# Fitting a helical minibinder to a DUF3303 protein

A surface that mixes greasy side chains, charges and strand backbone poses a chemical problem: a binder must cover the nonpolar groups without leaving the polar ones stripped of water and short of partners. The target here, a DUF3303 domain-containing protein from Methanosarcinaceae, presents such a surface to a 90-residue minibinder.

Target sequence: MLFMDIITWEPKDNDEVTRRYSEWSWPDSVEVISEWTDLSTCRYVAVVDIKDSESYAIAALPWKDICHIETFPVMETPKLMAMMSEYV

Starting binder: NEELERVVAQARATGDEDFIFLMEFAAFNTRDAMVPGASEERIERARRRASRGIEAAFILSDVPLEEKRSFARRIDRLFDEQLERARAAQ

Predicted structure:
């Protein structure tokens, strides 16, 4: 299932977030579709494909001490429109 | 939390994989708010994450609508109760 991640941190934590991410490996059950770092502020944005809720927990827990994490389900807009047209 | 674990168990019993995933996602975020001394901000941020999973479940799963609504109300009540505790503790 596709999720969008919007992750922020305090400027004072930028070096530690960067260091931790340089050593970070996504669980095998999570595929990074796209990822982006905001050049103007401490913000990371990604679309990830998560296999199950356990995979979500494994990916999220190591960051909860230092990052504010917004994660929510998403779908490609054309795919959603196709689904809706089948049921309308 | 006993009610939360009952909600998860009942979601698993539906056998709907998308519904189960999204309800387990919501439960993980609900547990994040249930820690003793959680701030109102932490509780409301966790509610927002949980509710986004539940809203997606309304779109993506074939579970009957009234069953989905019951799960949503039960999760929302847990957040209301935790928020009351946080406000009482000031």
């Amino acid at each position: 299932m596709l999720f969008m991640d919007i992750i922020t941190w305090e400027p004072k934590d930028n070096d530690e977030v960067t260091r931790r991410y340089s050593e970070w490996s996504w669980p095998d059950s999570v595929e990074v579709i796209s990822e982006w770092t905001d050049l103007s502020t401490c913000r990371y944005v990604a679309v990830v494909d998560i296999k199950d809720s356990e995979s979500y927990a494994i990916a999220a827990l190591p960051w909860k001490d230092i990052c504010h994490i917004e994660t929510f389900p998403v779908m490609e807009t054309p795919k959603l429109m196709a689904m809706m047209s089948e049921y309308v | 939390n006993e009610e939360l674990e009952r909600v998860v168990a009942q979601a698993r019993a539906t056998g709907d994989e998308d519904f189960i995933f999204l309800m387990e996602f919501a439960a993980f975020n609900t547990r994040d708010a249930m820690v003793p001394g959680a701030s109102e901000e932490r509780i409301e941020r966790a509610r927002r994450r949980a509710s986004r999973g539940i809203e997606a479940a309304f779109i993506l799963s074939d579970v009957p609508l009234e069953e989905k609504r019951s799960f949503a109300r039960r999760i929302d009540r847990l957040f209301d109760e935790q928020l009351e505790r946080a406000r009482a503790a000031q």

All structures and binding effects are computed rather than measured, and may be mistaken. Each round makes swaps in the working design, the best binder so far, and is judged against it.

## The nonpolar face of helix 2

Round 1 makes p.Leu22Glu, and predicted affinity goes down sharply. Leu22, in binder helix 2, rests against target Met1 and Pro73, whereas the variant cannot be docked with confidence. Burying a carboxylate between these nonpolar groups probably costs too much.

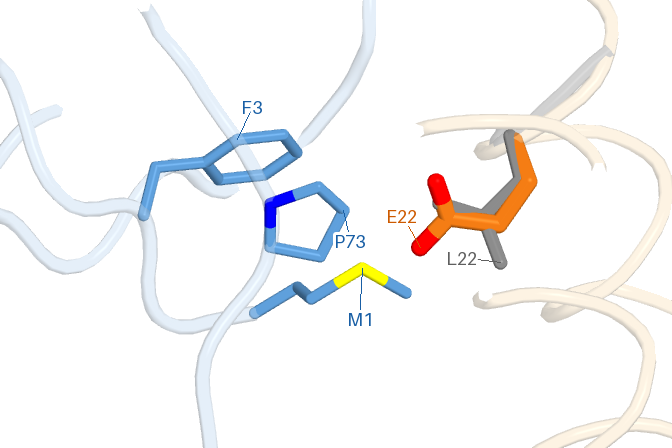
The p.Leu22Glu variant laid onto the earlier pose near target Met1, Phe3 and Pro73, with the old side chain gray, the new one orange and target residues blue. Only one of the repeated predictions is pictured each time, with dashes for its possible hydrogen bonds; the description keeps to bonds found in a majority of the models.

Round 2 combines p.Phe21Ile, p.Asp32Asn, p.Arg48Glu and p.Arg52Lys, and the computed verdict is unfavorable. Binder Phe21 spans target Met1, Phe3 and Ile50 through Ser53, while isoleucine reaches only Met1, Phe3 and Asp52. Binder positions 32 and 48 lose their respective salt bridges to target Lys64 and Glu70, although Lys52 still pairs with Glu70. Reduced packing and lost charge pairs may both contribute.

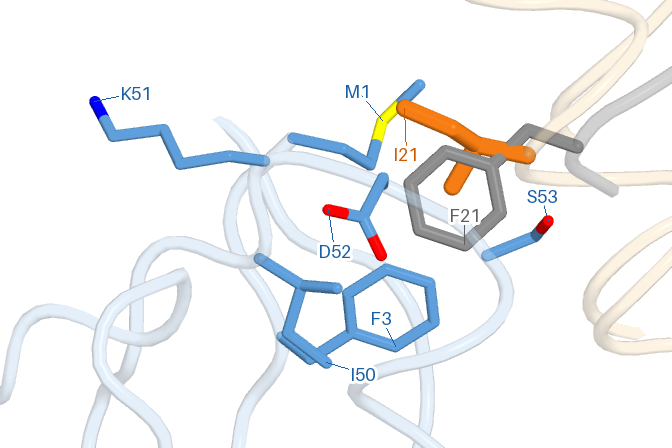
The p.Phe21Ile swap beside target Met1, Phe3 and Ile50 through Ser53.

For round 3, with p.Phe21His, p.Leu22Arg, p.Phe25Gln and p.Asn29Val, the model expects binding to fall steeply. In the working design, Phe25 lies against target Phe3, Tyr56 and Thr71, and Asn29 hydrogen-bonds to that tyrosine. No reliable complex emerges, plausibly because three hydrophobic side chains turn polar and valine cannot supply the hydrogen bond.

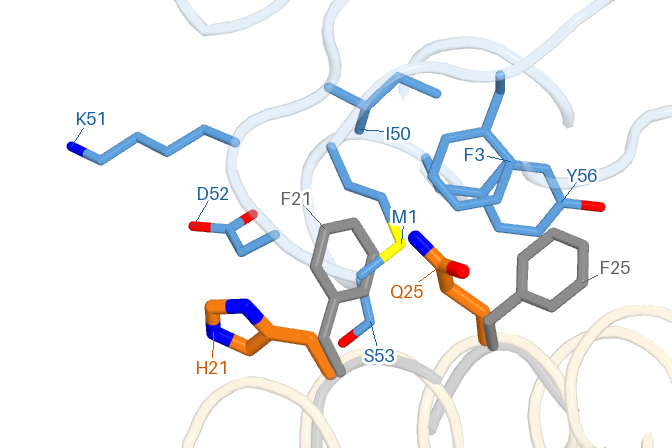
The p.Phe21His and p.Phe25Gln swaps laid onto the earlier pose near target Met1, Phe3 and Tyr56.

In round 4, p.Phe21Ile, p.Phe28Asn, p.Asn29Ser and p.Gly53Ala greatly weaken predicted binding. Binder Phe28 originally covers target Tyr56, Ala57, Ala60 and Leu61, and binder Gly53 grazes target Pro73. The variant's placement is uncertain, but shrinking three helix 2 side chains together may remove too much contact surface.

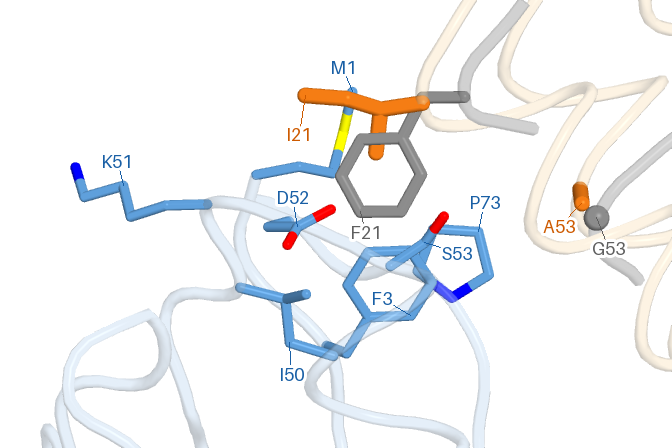
The p.Phe21Ile and p.Gly53Ala swaps with target Met1, Phe3 and Pro73.

## Helix 3 and the target's strands

Round 5 applies p.Arg52Glu to the still unchanged starting binder, and predicted affinity goes down. Either side chain leans on target Phe72, but the salt bridge to target Glu70 disappears, as does the one from binder Arg48. Repulsion between the glutamates is a reasonable explanation.

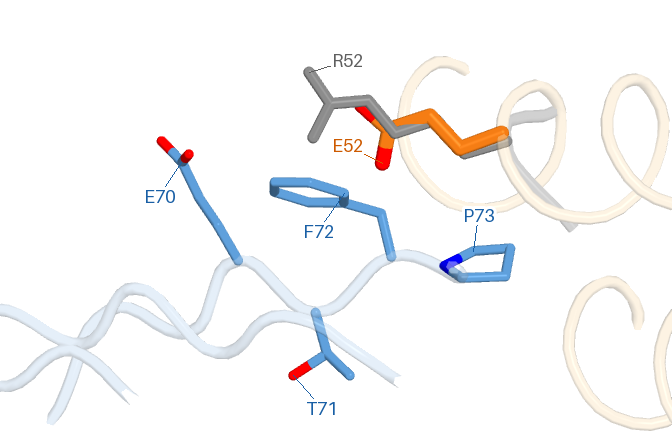
The p.Arg52Glu swap beside target Glu70 and Phe72.

Round 6 brings p.Glu24Lys, p.Phe25His, p.Arg49Leu and p.Leu60Arg, and the modelled verdict is strongly unfavorable. Binder Glu24 normally hydrogen-bonds to target Ser53, and binder Leu60 meets target Met1 and Met83. The variant has no convincing bound arrangement. Added polarity at positions 25 and 60 is a plausible cause, though no swap is isolated.

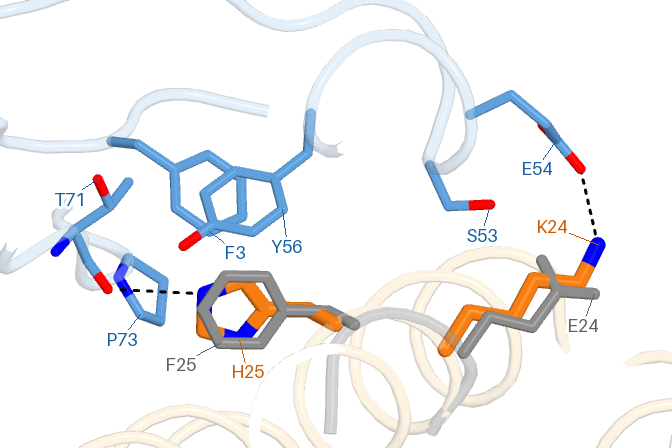
The p.Phe25His and p.Glu24Lys swaps near target Phe3, Ser53 and Tyr56.

For p.Arg52Lys alone, in round 7, the model expects binding to hold, and the working design stays. Lysine keeps the contact with target Phe72 but here forms no salt bridge to Glu70. This suggests that the bridge is worth little, as is common when water competes for both charges.

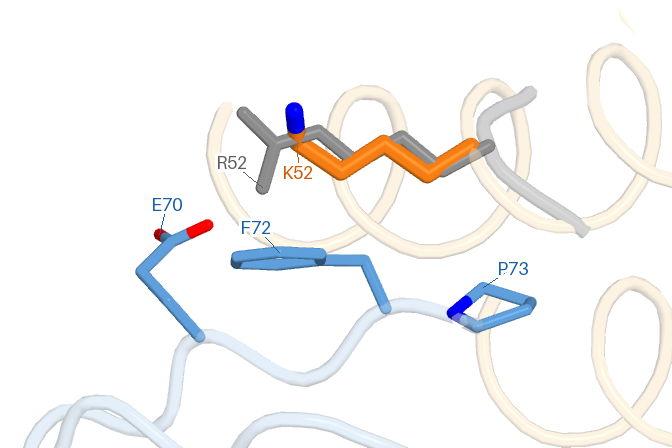
The p.Arg52Lys swap beside target Glu70, Phe72 and Pro73.

In round 8, p.Arg49Met strengthens predicted binding. Arginine only brushes target Ile69, Glu70 and Thr71, whereas methionine settles against them, although binder Arg48 loses its salt bridge. An uncharged side chain is probably easier to hold close to this strand, because it sheds water more readily. The variant becomes the working design.

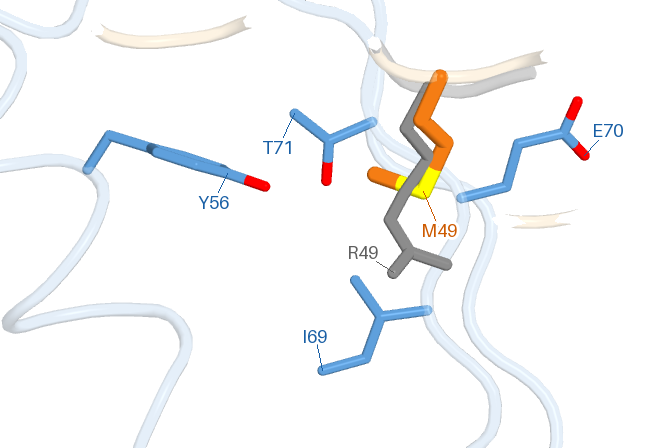
The p.Arg49Met swap beside target Ile69, Glu70 and Thr71.

Round 9 makes p.Ala56Leu, and predicted affinity drops sharply. Both side chains touch target Pro73, but with leucine in place, binder Asp18 and Leu60 lose contact with target Met1. The extra bulk seems to act as a wedge where a methyl group already fills the space.

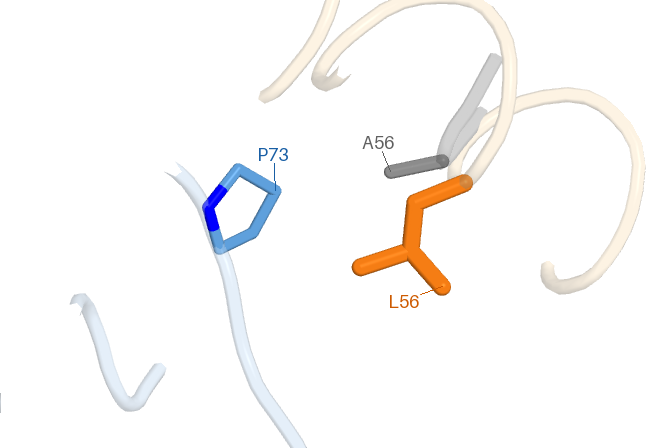
The p.Ala56Leu swap beside target Pro73.

## The target's helix and the neighboring strand

Round 10 pairs p.Phe28Leu with p.Asp32Trp, and the computed verdict is favorable. Binder Phe28 contacts target Tyr56, Ala57 and Leu61, while its replacement touches Ser53 and Tyr56. Binder Trp32 gives up aspartate's salt bridge to target Lys64 and spreads over Tyr56, Ala57, Leu61 and Lys64 itself. The broad indole appears to take over the helical surface that phenylalanine vacates. Neither swap is tested alone, and both are carried forward.

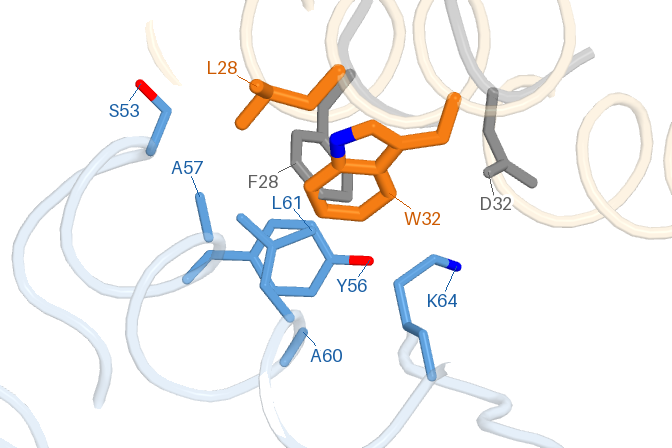
The p.Phe28Leu and p.Asp32Trp swaps near target Ser53, Tyr56, Ala57, Leu61 and Lys64.

For p.Met49Asn, in round 11, binding is expected to stay about level. Methionine's packing against target Glu70 and Thr71 gives way to hydrogen bonds with the backbone of Ile69 and Thr71. These uncharged side chains apparently achieve similar value through different chemistry. The working design keeps Met49.

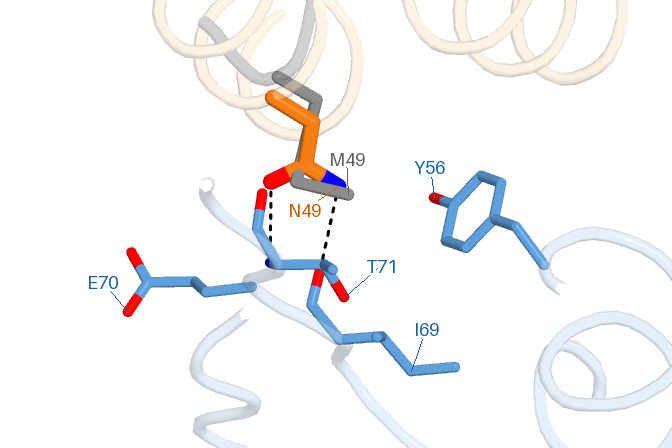
The p.Met49Asn swap beside target Ile69, Glu70 and Thr71.

In round 12, p.Phe21Arg, p.Phe25Thr, p.Asn29Ile and p.Met49Arg severely weaken modelled binding. The swaps remove both rings that meet target Phe3 and the amide that bonds to target Tyr56, and they reverse round 8. The model finds no dependable docking, probably in part because the aromatic packing is gone.

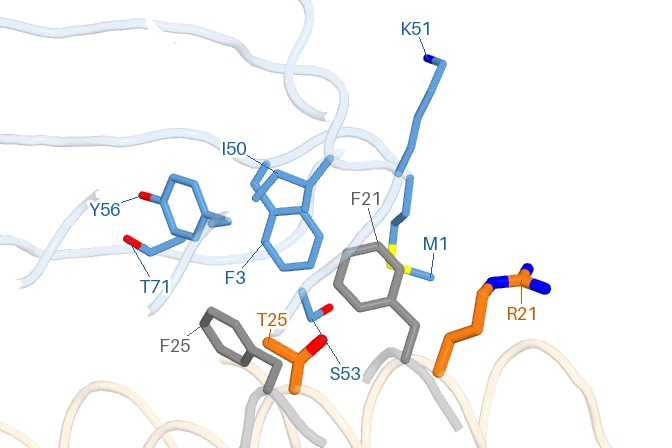
The p.Phe21Arg and p.Phe25Thr swaps near target Met1, Phe3 and Tyr56.

## Around target Thr71 and Ser53

Round 13 combines p.Met49Asn, p.Arg52Asn, p.Ile59Leu and p.Phe71Gln, and predicted affinity goes up. Binder Asn49 again bonds to the backbone of target Ile69 and Thr71. Binder Asn52 exchanges the Glu70 salt bridge for a hydrogen bond to the Thr71 backbone while staying against target Phe72. Binder position 59 remains at the fringe, near target Leu80, and binder position 71 has no lasting target contact before or after.

Amides can both donate and accept hydrogen bonds, which suits an accessible strand backbone. Since Asn49 alone is neutral, Asn52 or the pair may explain the gain, though the other swaps could contribute. All four enter the working design.

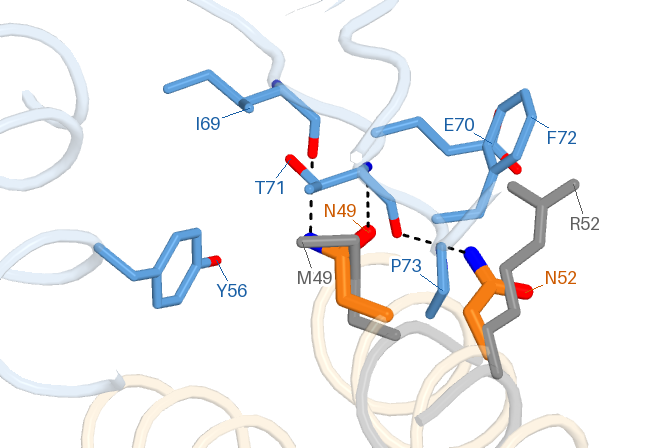
The p.Met49Asn and p.Arg52Asn swaps along target Ile69 through Pro73.

Round 14 makes p.Glu24Gln and p.Asn52Arg, and the predicted verdict is heavily unfavorable. Binder Gln24 preserves the contacts with target Ser53. Binder Arg52 recovers the salt bridge to target Glu70 but forfeits the backbone bond to Thr71. That bond may be the more valuable interaction, although removing the charge at position 24 could also matter.

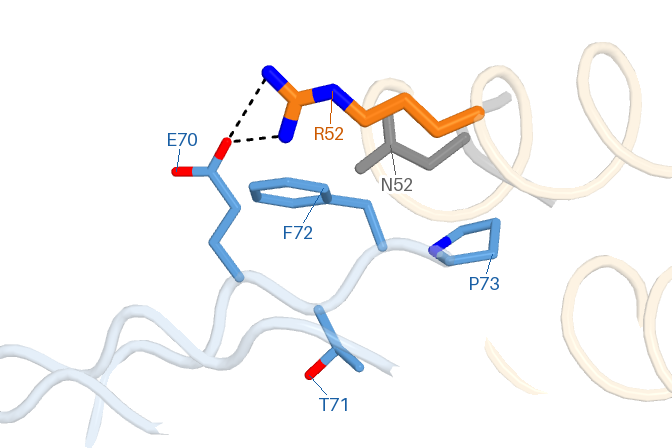
The p.Asn52Arg swap beside target Glu70, Thr71 and Phe72.

For p.Phe25Leu with p.Arg48Glu, in round 15, the model expects binding to fall a long way. No trustworthy complex results, so only the old contacts offer clues. Leucine may underfill the space among target Phe3, Tyr56 and Thr71, and glutamate may repel target Glu70, against which binder Arg48 rests.

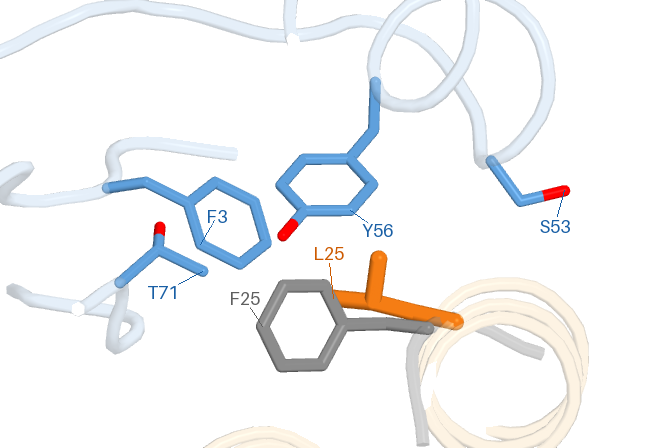
The p.Phe25Leu swap among target Phe3, Tyr56 and Thr71.

In round 16, p.Glu24Thr weakens predicted binding. Threonine still touches target Ser53 but loses glutamate's hydrogen bond to it, presumably because the shorter, branched side chain cannot place its oxygen within reach.

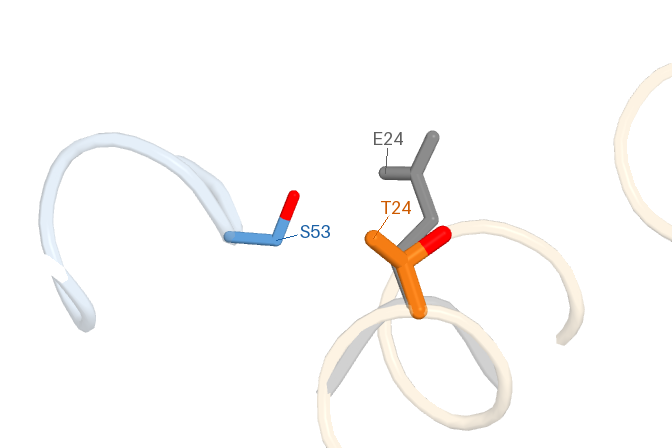
The p.Glu24Thr swap beside target Ser53.

Round 17 introduces p.Leu22Val, p.Glu24Leu, p.Asn49Tyr and p.Asn52Tyr, and predicted affinity plunges. The variant cannot be placed reliably. Tyrosines are probably too large to reproduce the asparagines' bonds to the target backbone, leucine's side chain cannot hydrogen-bond to target Ser53, and valine may fall short of target Met1 and Pro73.

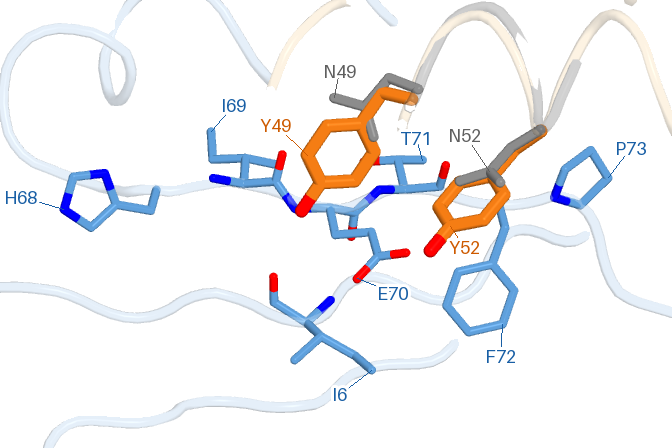
The p.Asn49Tyr and p.Asn52Tyr swaps laid onto the earlier pose along target His68 through Pro73.

## The whole interface

The best design overall comes from round 13: NEELERVVAQARATGDEDFIFLMEFAALNTRWAMVPGASEERIERARRNASNGIEAAFLLSDVPLEEKRSQARRIDRLFDEQLERARAAQ

Relative to the start, it carries p.Phe28Leu, p.Asp32Trp, p.Arg49Asn, p.Arg52Asn, p.Ile59Leu and p.Phe71Gln. Its predicted binding is far better, and its interface is modelled with confidence.

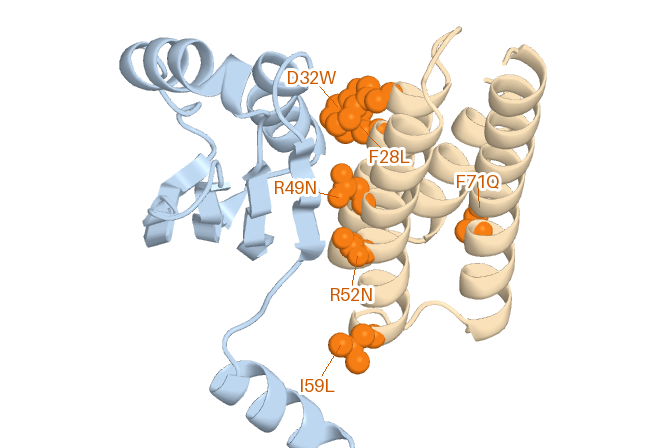
The final complex, with the target pale blue, the binder pale orange and side chains that differ from the start as orange spheres.

The predictions favor a hydrophobic center on binder helix 2, with Phe21, Leu22 and Phe25 covering target Met1, Phe3, Tyr56 and Pro73. Beside it, they favor binder Leu28 and Trp32 together along the target's helix, and a side chain at position 24 that, like glutamate, can hydrogen-bond to target Ser53. Binder Asn29 retains its bond to target Tyr56, though its separate value is untested.

On binder helix 3, the predictions favor uncharged side chains that engage the target's strand: methionine or asparagine at 49 and, in the best combination, asparagine at both 49 and 52. Alanine suits position 56, against target Pro73. They disfavor charge in the hydrophobic center, glutamate facing target Glu70, added bulk at binder position 56, and combinations that strip the aromatic rings from positions 21 and 25.